Scientist: A lone tryptophan marks one edge of this site on protein E6 from Taupapillomavirus, and a helical minibinder lies across the surface beside it.

The target sequence is MAAVAPSSIGDLSRFFGKPATDIRLDCIFCGNYLTNADKISFDWKALCVVWRVGVPFGVCTKCCEARAHEDCIKHTSCTLESDGVEAFTGKHLSLVPVRCRWCLGLLTCAEKEFSRLRRDPLFLVRKCWRGTCSACLCKQE

The starting binder is DERREELMEVVAKYKSRLMEAVRRGDYDEARRVLEEFVRDAREQGFSLREIQMGLMYLSKAERKMLRAQQ

Here is the predicted structure of the unmutated complex.
């Protein structure tokens, strides 16, 4: 591959020279076009466009949340608190990518520190760590 | 209430350093800033719940900086 393919909707906008609202992007799971709210959510979560045979795909919010939930139920191999994850990986938690178990949004450094203070479980799902982002805290109760 | 305003004063002391560290991709500095915030807030007698609320505000600032770079 000679060039780096665009991976965010912001990248697609620059690549095609169109505003994000004019980018038609199919959800890889349901086949529907992402709404403008879906596109904003996709980039907010730091999700990556998937290219198949030169065609880009994203994930709509509904499918994203359904898949996140299903993955946690079906594919969690271990559960550790923050200190345990650091011991397991050999890295400080600030350097370990963690996604939300509810929405797949990438956790900020502050959200990881928040997880440490709460003593939240972190789940190893398909070789990636899952926690709970600030927007999804209400879903735990 | 008055305690929340005091917490926000502490948050403000660290917000710009956090956003600058995130802007540079310096996640070790971002970690240090957050650890200092927690330590400072504990020394001032804030509860765990109040410190967690402060971290939520700092997380929003972090995301705002990341979004501005897109």
């Amino acid at each position: 591959m000679a060039a780096v393919a665009p991976s965010s909707i912001g990248d697609l906008s620059r690549f095609f020279g169109k505003p994000a609202t004019d980018i038609r992007l199919d959800c890889i799971f349901c086949g529907n076009y992402l709404t403008n709210a879906d596109k904003i959510s996709f980039d907010w979560k730091a999700l990556c466009v998937v290219w198949r045979v030169g065609v880009p795909f994203g994930v709509c919010t509904k499918c994203c949340e359904a898949r996140a939930h299903e993955d946690c139920i079906k594919h969690t191999s271990c559960t550790l608190e923050s200190d345990g994850v650091e011991a397991f990986t050999g890295k400080h938690l600030s350097l370990v990518p963690v996604r939300c178990r509810w929405c797949l949004g990438l956790l900020t450094c502050a959200e990881k520190e928040f997880s440490r203070l709460r003593r939240d479980p972190l789940f190893l799902v398909r070789k990636c760590w899952r926690g709970t982002c600030s927007a999804c805290l209400c879903k735990q109760e | 209430d008055e305690r929340r305003e005091e917490l926000m004063e502490v948050v403000a002391k660290y917000k710009s350093r956090l956003m600058e560290a995130v802007r540079r991709g310096d996640y070790d500095e971002a970690r240090r800033v957050l650890e200092e915030f927690v330590r400072d807030a504990r020394e001032q007698g804030f509860s765990l719940r109040e410190i967690q609320m402060g971290l939520m505000y700092l997380s929003k600032a972090e995301r705002k900086m990341l979004r501005a770079q897109q």

How do they meet?

Colleague: The binder's second and third helices cover a mostly helical patch around the target's C109, A110 and F114, with the third reaching that tryptophan, W44. Nothing here is measured in a lab: structures and outcomes alike are computed.

Scientist: The first step is E35R, in binder helix 2, where the glutamate only grazes target H92. What is the predicted net effect on binding?

Colleague: A gain, making this the current lead. R35 forms a salt bridge with target E113 and rests against R116. The new charge pairing probably outweighs having two arginines close together.

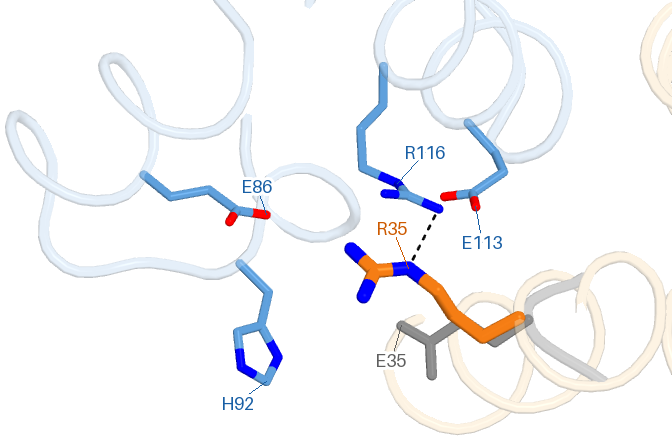
E35R near target E86, H92, E113 and R116, with the old side chain gray, the new one orange and target residues blue. Here and below, any dashes link polar atoms that lie close in one sampled model; the text goes by what most predictions agree on, which may be fewer bonds.

Scientist: Next is R31K, a turn earlier, where the arginine lies against target H92 and S94. Claim: this variant binds better than the current lead. Agree or disagree?

Colleague: Disagree; it is predicted to bind far worse. K31 hydrogen-bonds to H92 but leaves S94. Binder Y27 gains target L95 while losing its backbone hydrogen bond to S94, and binder M56 loses target F114. Lysine keeps the charge, so arginine's reach and flat tip may be what matter.

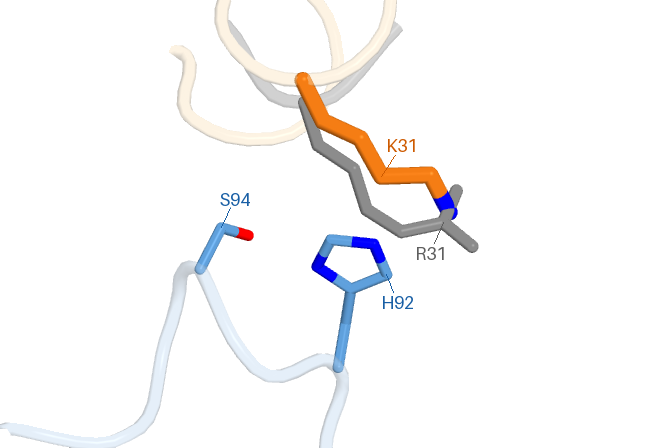
R31K beside target H92 and S94.

Scientist: Take L55R+R63M+Q70F. In helix 3, L55 touches target E113, F114 and L117, while R63 contacts W44 and T108, hydrogen-bonds to the W44 and L106 backbone, and pairs with E111. Q70, in the tail, skims target R14, D43 and A46. Is affinity expected to rise or fall?

Colleague: To fall sharply, and the binder has no reliable placement. Putting charge on a hydrophobic patch and removing R63's polar bonds are both plausible causes, but they can't be separated.

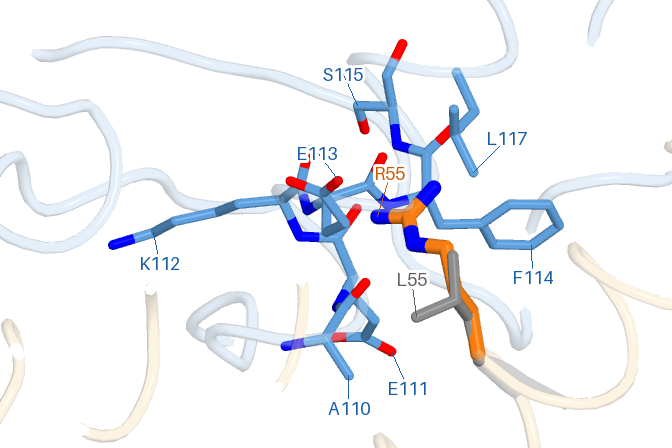
L55R, laid onto the earlier pose, with target A110 through S115 and L117.

Scientist: Now R31S+R35Y+S59H. R31 contacts target H92 and S94, R35 pairs with E113, and S59, in helix 3, hydrogen-bonds to T108 and E111. Verdict?

Colleague: Strongly detrimental in the prediction, with the binding mode left uncertain. Two arginines disappear and a ring replaces a small serine. Any of the three could contribute.

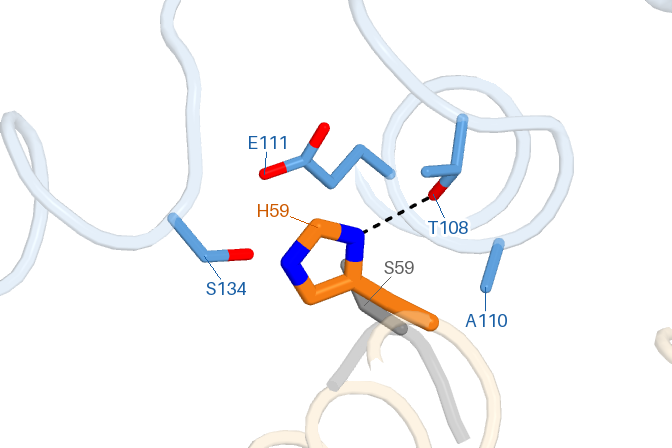
S59H among target T108, A110, E111 and S134.

Scientist: Consider R35A+L48E+E62F. R35 has its bridge to target E113. In helix 3, L48 touches target L117, and E62 lies against T108 and C109, hydrogen-bonding to the C109 and A110 backbone. Does this affect binding?

Colleague: It seems to: predicted binding weakens greatly, and no dependable pose emerges. Alanine can't make the salt bridge, glutamate is a poor partner for leucine, and phenylalanine can't accept those hydrogen bonds. Their shares of the loss are unknown.

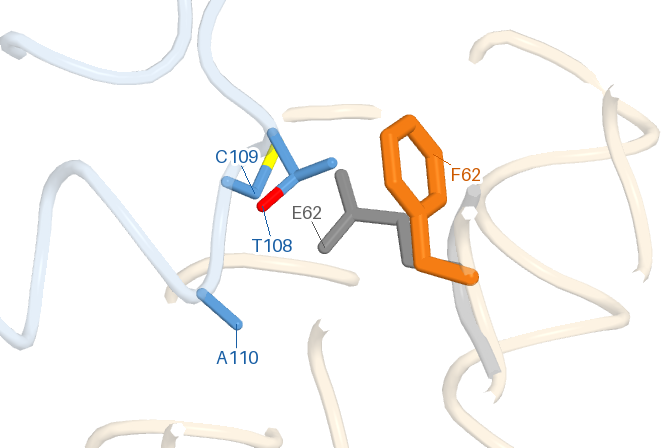
E62F, overlaid on the earlier pose, beside target T108, C109 and A110.

Scientist: What is the net effect of Y27E+L48A+E62I? Y27, in helix 2, touches target S94 and C109 and has a backbone hydrogen bond to S94. L48 meets target L117, and E62 holds the C109 and A110 backbone.

Colleague: A large predicted loss, again without a trustworthy pose. Losing E62's carboxylate is a suspect shared with the previous step, but both steps also remove L48, and this one gives up an aromatic ring.

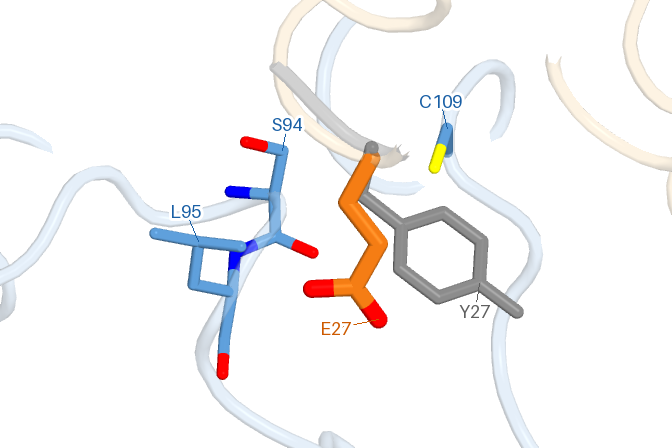
Y27E, placed on the earlier pose, near target S94, L95 and C109.

Scientist: Then A30E+R35E+L58E. A30, in helix 2, sits against target C109, R35 bridges to E113, and L58, in helix 3, brushes A110. Suppose I claim this binds better.

Colleague: I disagree; the computed binding is much worse. The binder shifts, with E30 just grazing target C109 and A110, E58 finding no steady partner, and binder L34 losing C109. E35 pairs with target R116 and binder R31 with E86, yet those bridges don't rescue it. Added acids may be unwelcome near the nonpolar C109 and A110.

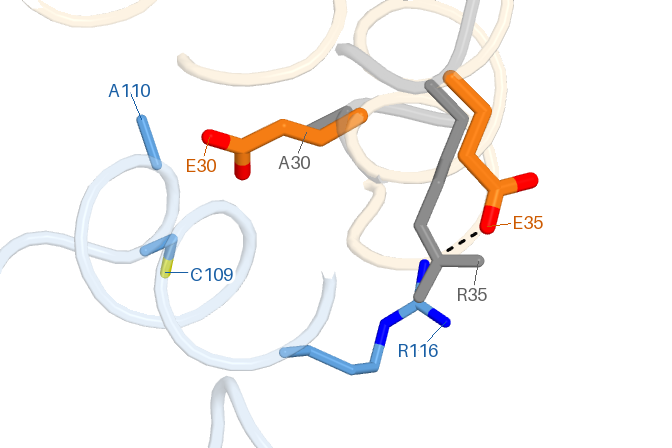
R35E and A30E near target C109, A110 and R116, with the old binder laid onto the new pose.

Scientist: L18H changes a helix 1 residue with no steady target contact. Does the variant gain or lose affinity?

Colleague: It is predicted to lose affinity. H18 makes a glancing contact with target C109, and binder E62 loses its hydrogen bond to the A110 backbone. Perhaps the leucine supports the helix packing that positions E62.

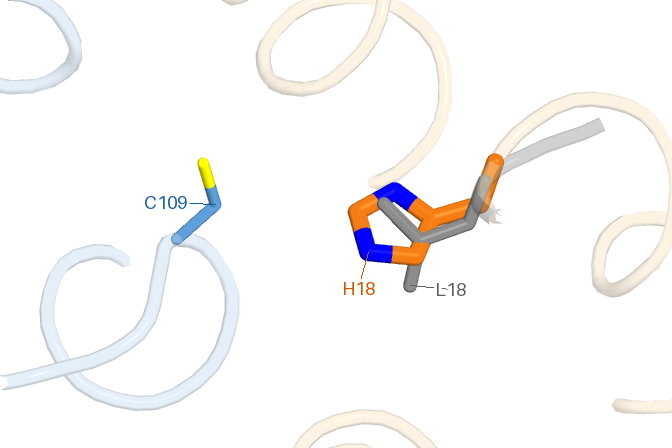
L18H near target C109.

Scientist: And the verdict on D28G, in helix 2? The aspartate only skims target H92, S94 and L95.

Colleague: Neutral, as modelled, so the lead keeps D28. Glycine retains a faint contact with S94. The side chain apparently contributes little at this rim.

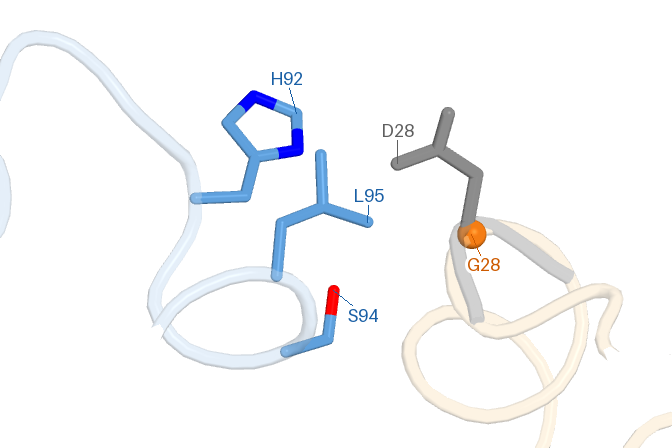
D28G beside target H92, S94 and L95.

Scientist: Next, L55F+R63W+R67L, all in helix 3. L55 meets target E113, F114 and L117, R63 bonds to E111 and the W44 and L106 backbone, and R67 leans on W44. Does binding change?

Colleague: It appears to: predicted binding is much weaker, and the placement is unreliable. Tryptophan can't reproduce R63's salt bridge, and phenylalanine may crowd position 55. More hydrophobic bulk doesn't help in this combination, though no single mutation can be blamed.

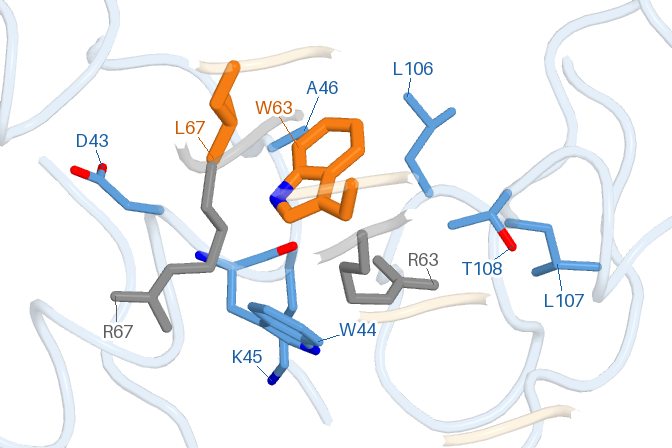
R63W and R67L with target D43 through A46 and L106 through T108.

Scientist: R35T alone replaces the arginine that pairs with target E113 and lies against R116. Net effect?

Colleague: A predicted loss. T35 has no lasting target contact. Like the original glutamate, it lacks the long, positive side chain that seems to suit E113 in this pose.

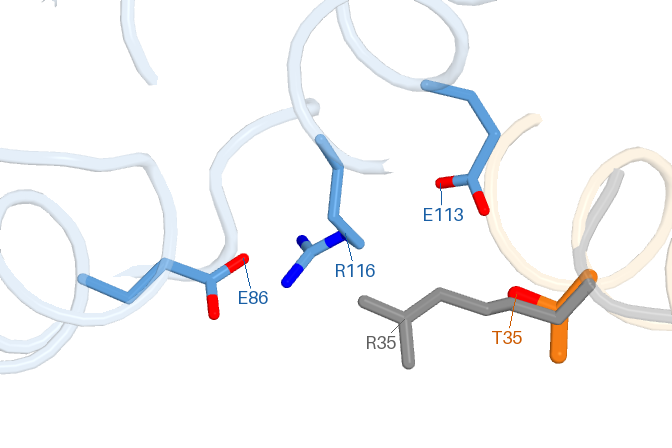
R35T near target E86, E113 and R116.

Scientist: Now Q52K+M53L+L55I, in helix 3. Q52 touches target F114, M53 has no steady partner, and L55 contacts E113, F114 and L117. Would you agree that this beats the current lead?

Colleague: I agree, it is predicted to bind better, and all three mutations join E35R in the current lead. K52 lies along target F114 and L137 and forms a salt bridge with E141. L53 grazes C138, and I55 stays on F114. The pose shifts, so binder V22 meets target C109 in place of Y27 and A30, while Y27 gains H92 and L95. Lysine's nonpolar stem and charged tip look well matched to this spot, but the credit belongs to the trio.

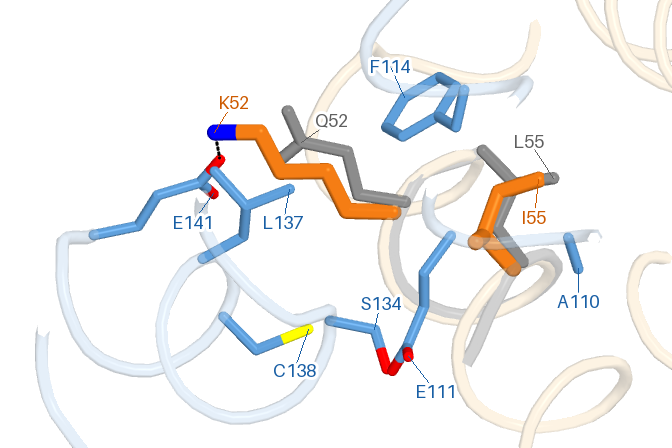
Q52K and L55I with target A110, E111, F114, S134, L137, C138 and E141, the old binder laid onto the new pose.

Scientist: R31K comes up again on this lead. R31 now forms salt bridges with target E86 and E113 and touches H92 and R116. Is affinity gained or lost?

Colleague: Lost, according to the prediction, though less severely than before. K31 still touches E113 and R116 but gives up H92 and both bridges, while remaining near R116's positive charge. Arginine's broad tip is probably better at spanning the two glutamates.

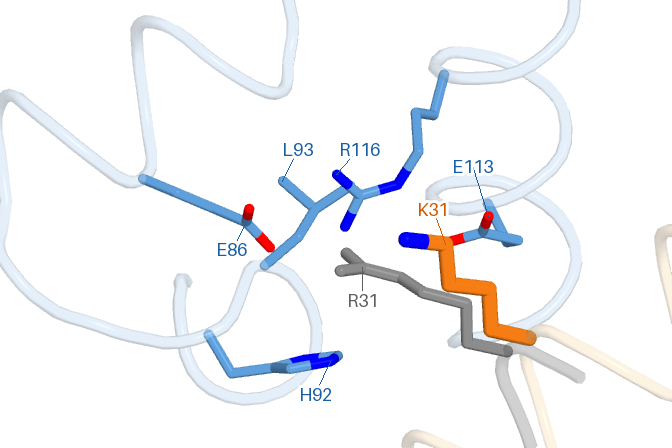
R31K among target E86, H92, L93, E113 and R116.

Scientist: E62R replaces the glutamate that rests on target T108 and C109 and hydrogen-bonds to the C109 and A110 backbone. Verdict?

Colleague: Predicted to be very detrimental, with no credible pose. This step isolates position 62. A carboxylate can accept hydrogen bonds from backbone amides at the start of a helix, which arginine cannot, and neither could the earlier phenylalanine or isoleucine. That likely makes E62 an anchor.

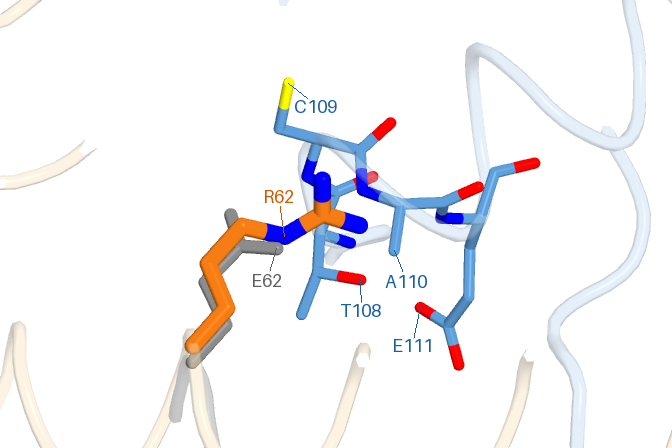
E62R, superimposed on the earlier pose, with target T108 through E111.

Scientist: Take R31K+M56Y+S59A. R31 bridges target E86 and E113, M56 in helix 3 touches S134, and S59 hydrogen-bonds to T108 and E111. Is binding affected?

Colleague: It doesn't appear to be: predicted binding is about equal, and the lead stands. K31 again lacks its bridges, Y56 covers target S134 and A135, and A59 touches T108 and E111 without hydrogen bonds. Binder L53 settles against target C138, and E62 adds a hydrogen bond to T108. Since R31K alone does harm, the other two mutations seem to compensate, though their separate roles are unknown.

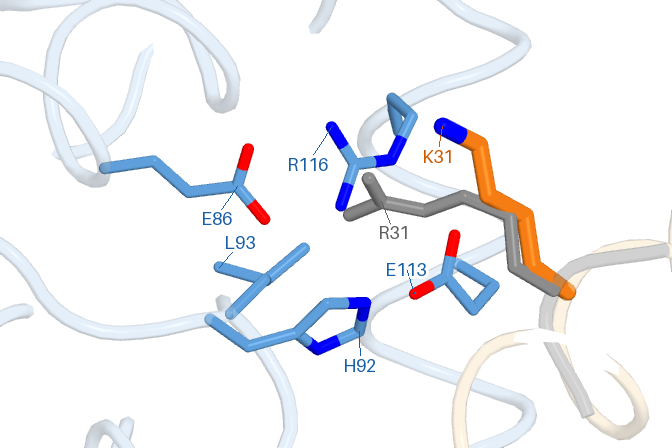
R31K with target E86, H92, L93, E113 and R116.

Scientist: What is the net effect of S59R, replacing that serine nestled against target T108 and E111?

Colleague: A large predicted loss, and the binder's position becomes uncertain. Pairing with E111 might look attractive, but there is probably too little room. Alanine is tolerated in one combination, while the histidine and arginine variants both fare badly, pointing to size as the constraint.

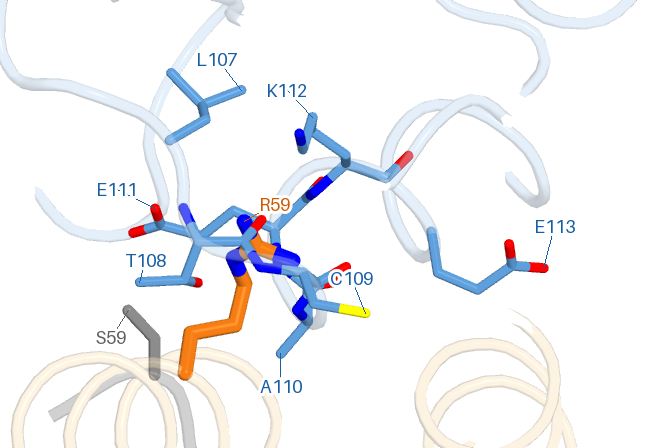
S59R, laid onto the earlier pose, with target L107 through E113.

Scientist: Which design comes out best overall?

Colleague: E35R+Q52K+M53L+L55I, which has a confidently modelled interface and is predicted to bind better than the start. Its sequence is DERREELMEVVAKYKSRLMEAVRRGDYDEARRVLREFVRDAREQGFSLREIKLGIMYLSKAERKMLRAQQ

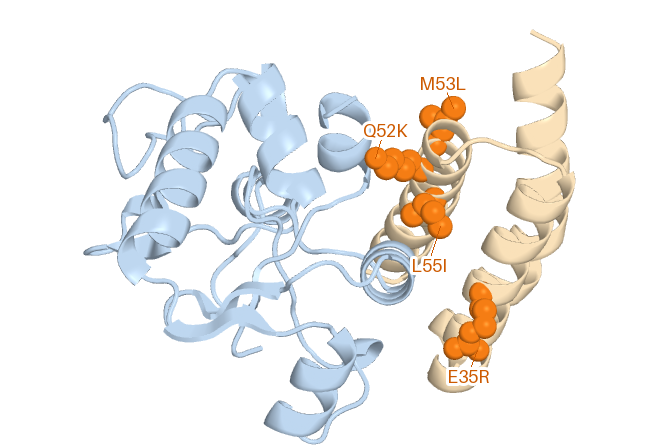
The final complex, with the target pale blue, the binder pale orange and side chains that differ from the start as orange spheres.

Scientist: So what does this target want from a binder?

Colleague: The predictions favor glutamate at binder position 62, facing the target's C109 and A110 backbone, and a small residue at 59. They favor arginine at 31 for target E86 and E113. Arginine is also preferred at 35, although its bridge to E113 is absent from the final pose.

Around target F114, the best design uses aliphatic V38, I51 and I55, with K52 and R49 reaching target E141. Binder R63 pairs with target E111 and joins K60, K64 and R67 against W44. Support for these positions comes from the modelled contacts and, for some, combined mutations, so it is less direct.

The predictions argue against reversing the charge at 62, adding bulk at 59, swapping arginine for lysine at 31 on its own, or putting histidine at 18. More tentatively, avoid charge at 55, added acids near target C109, and hydrophobic replacements for binder R63.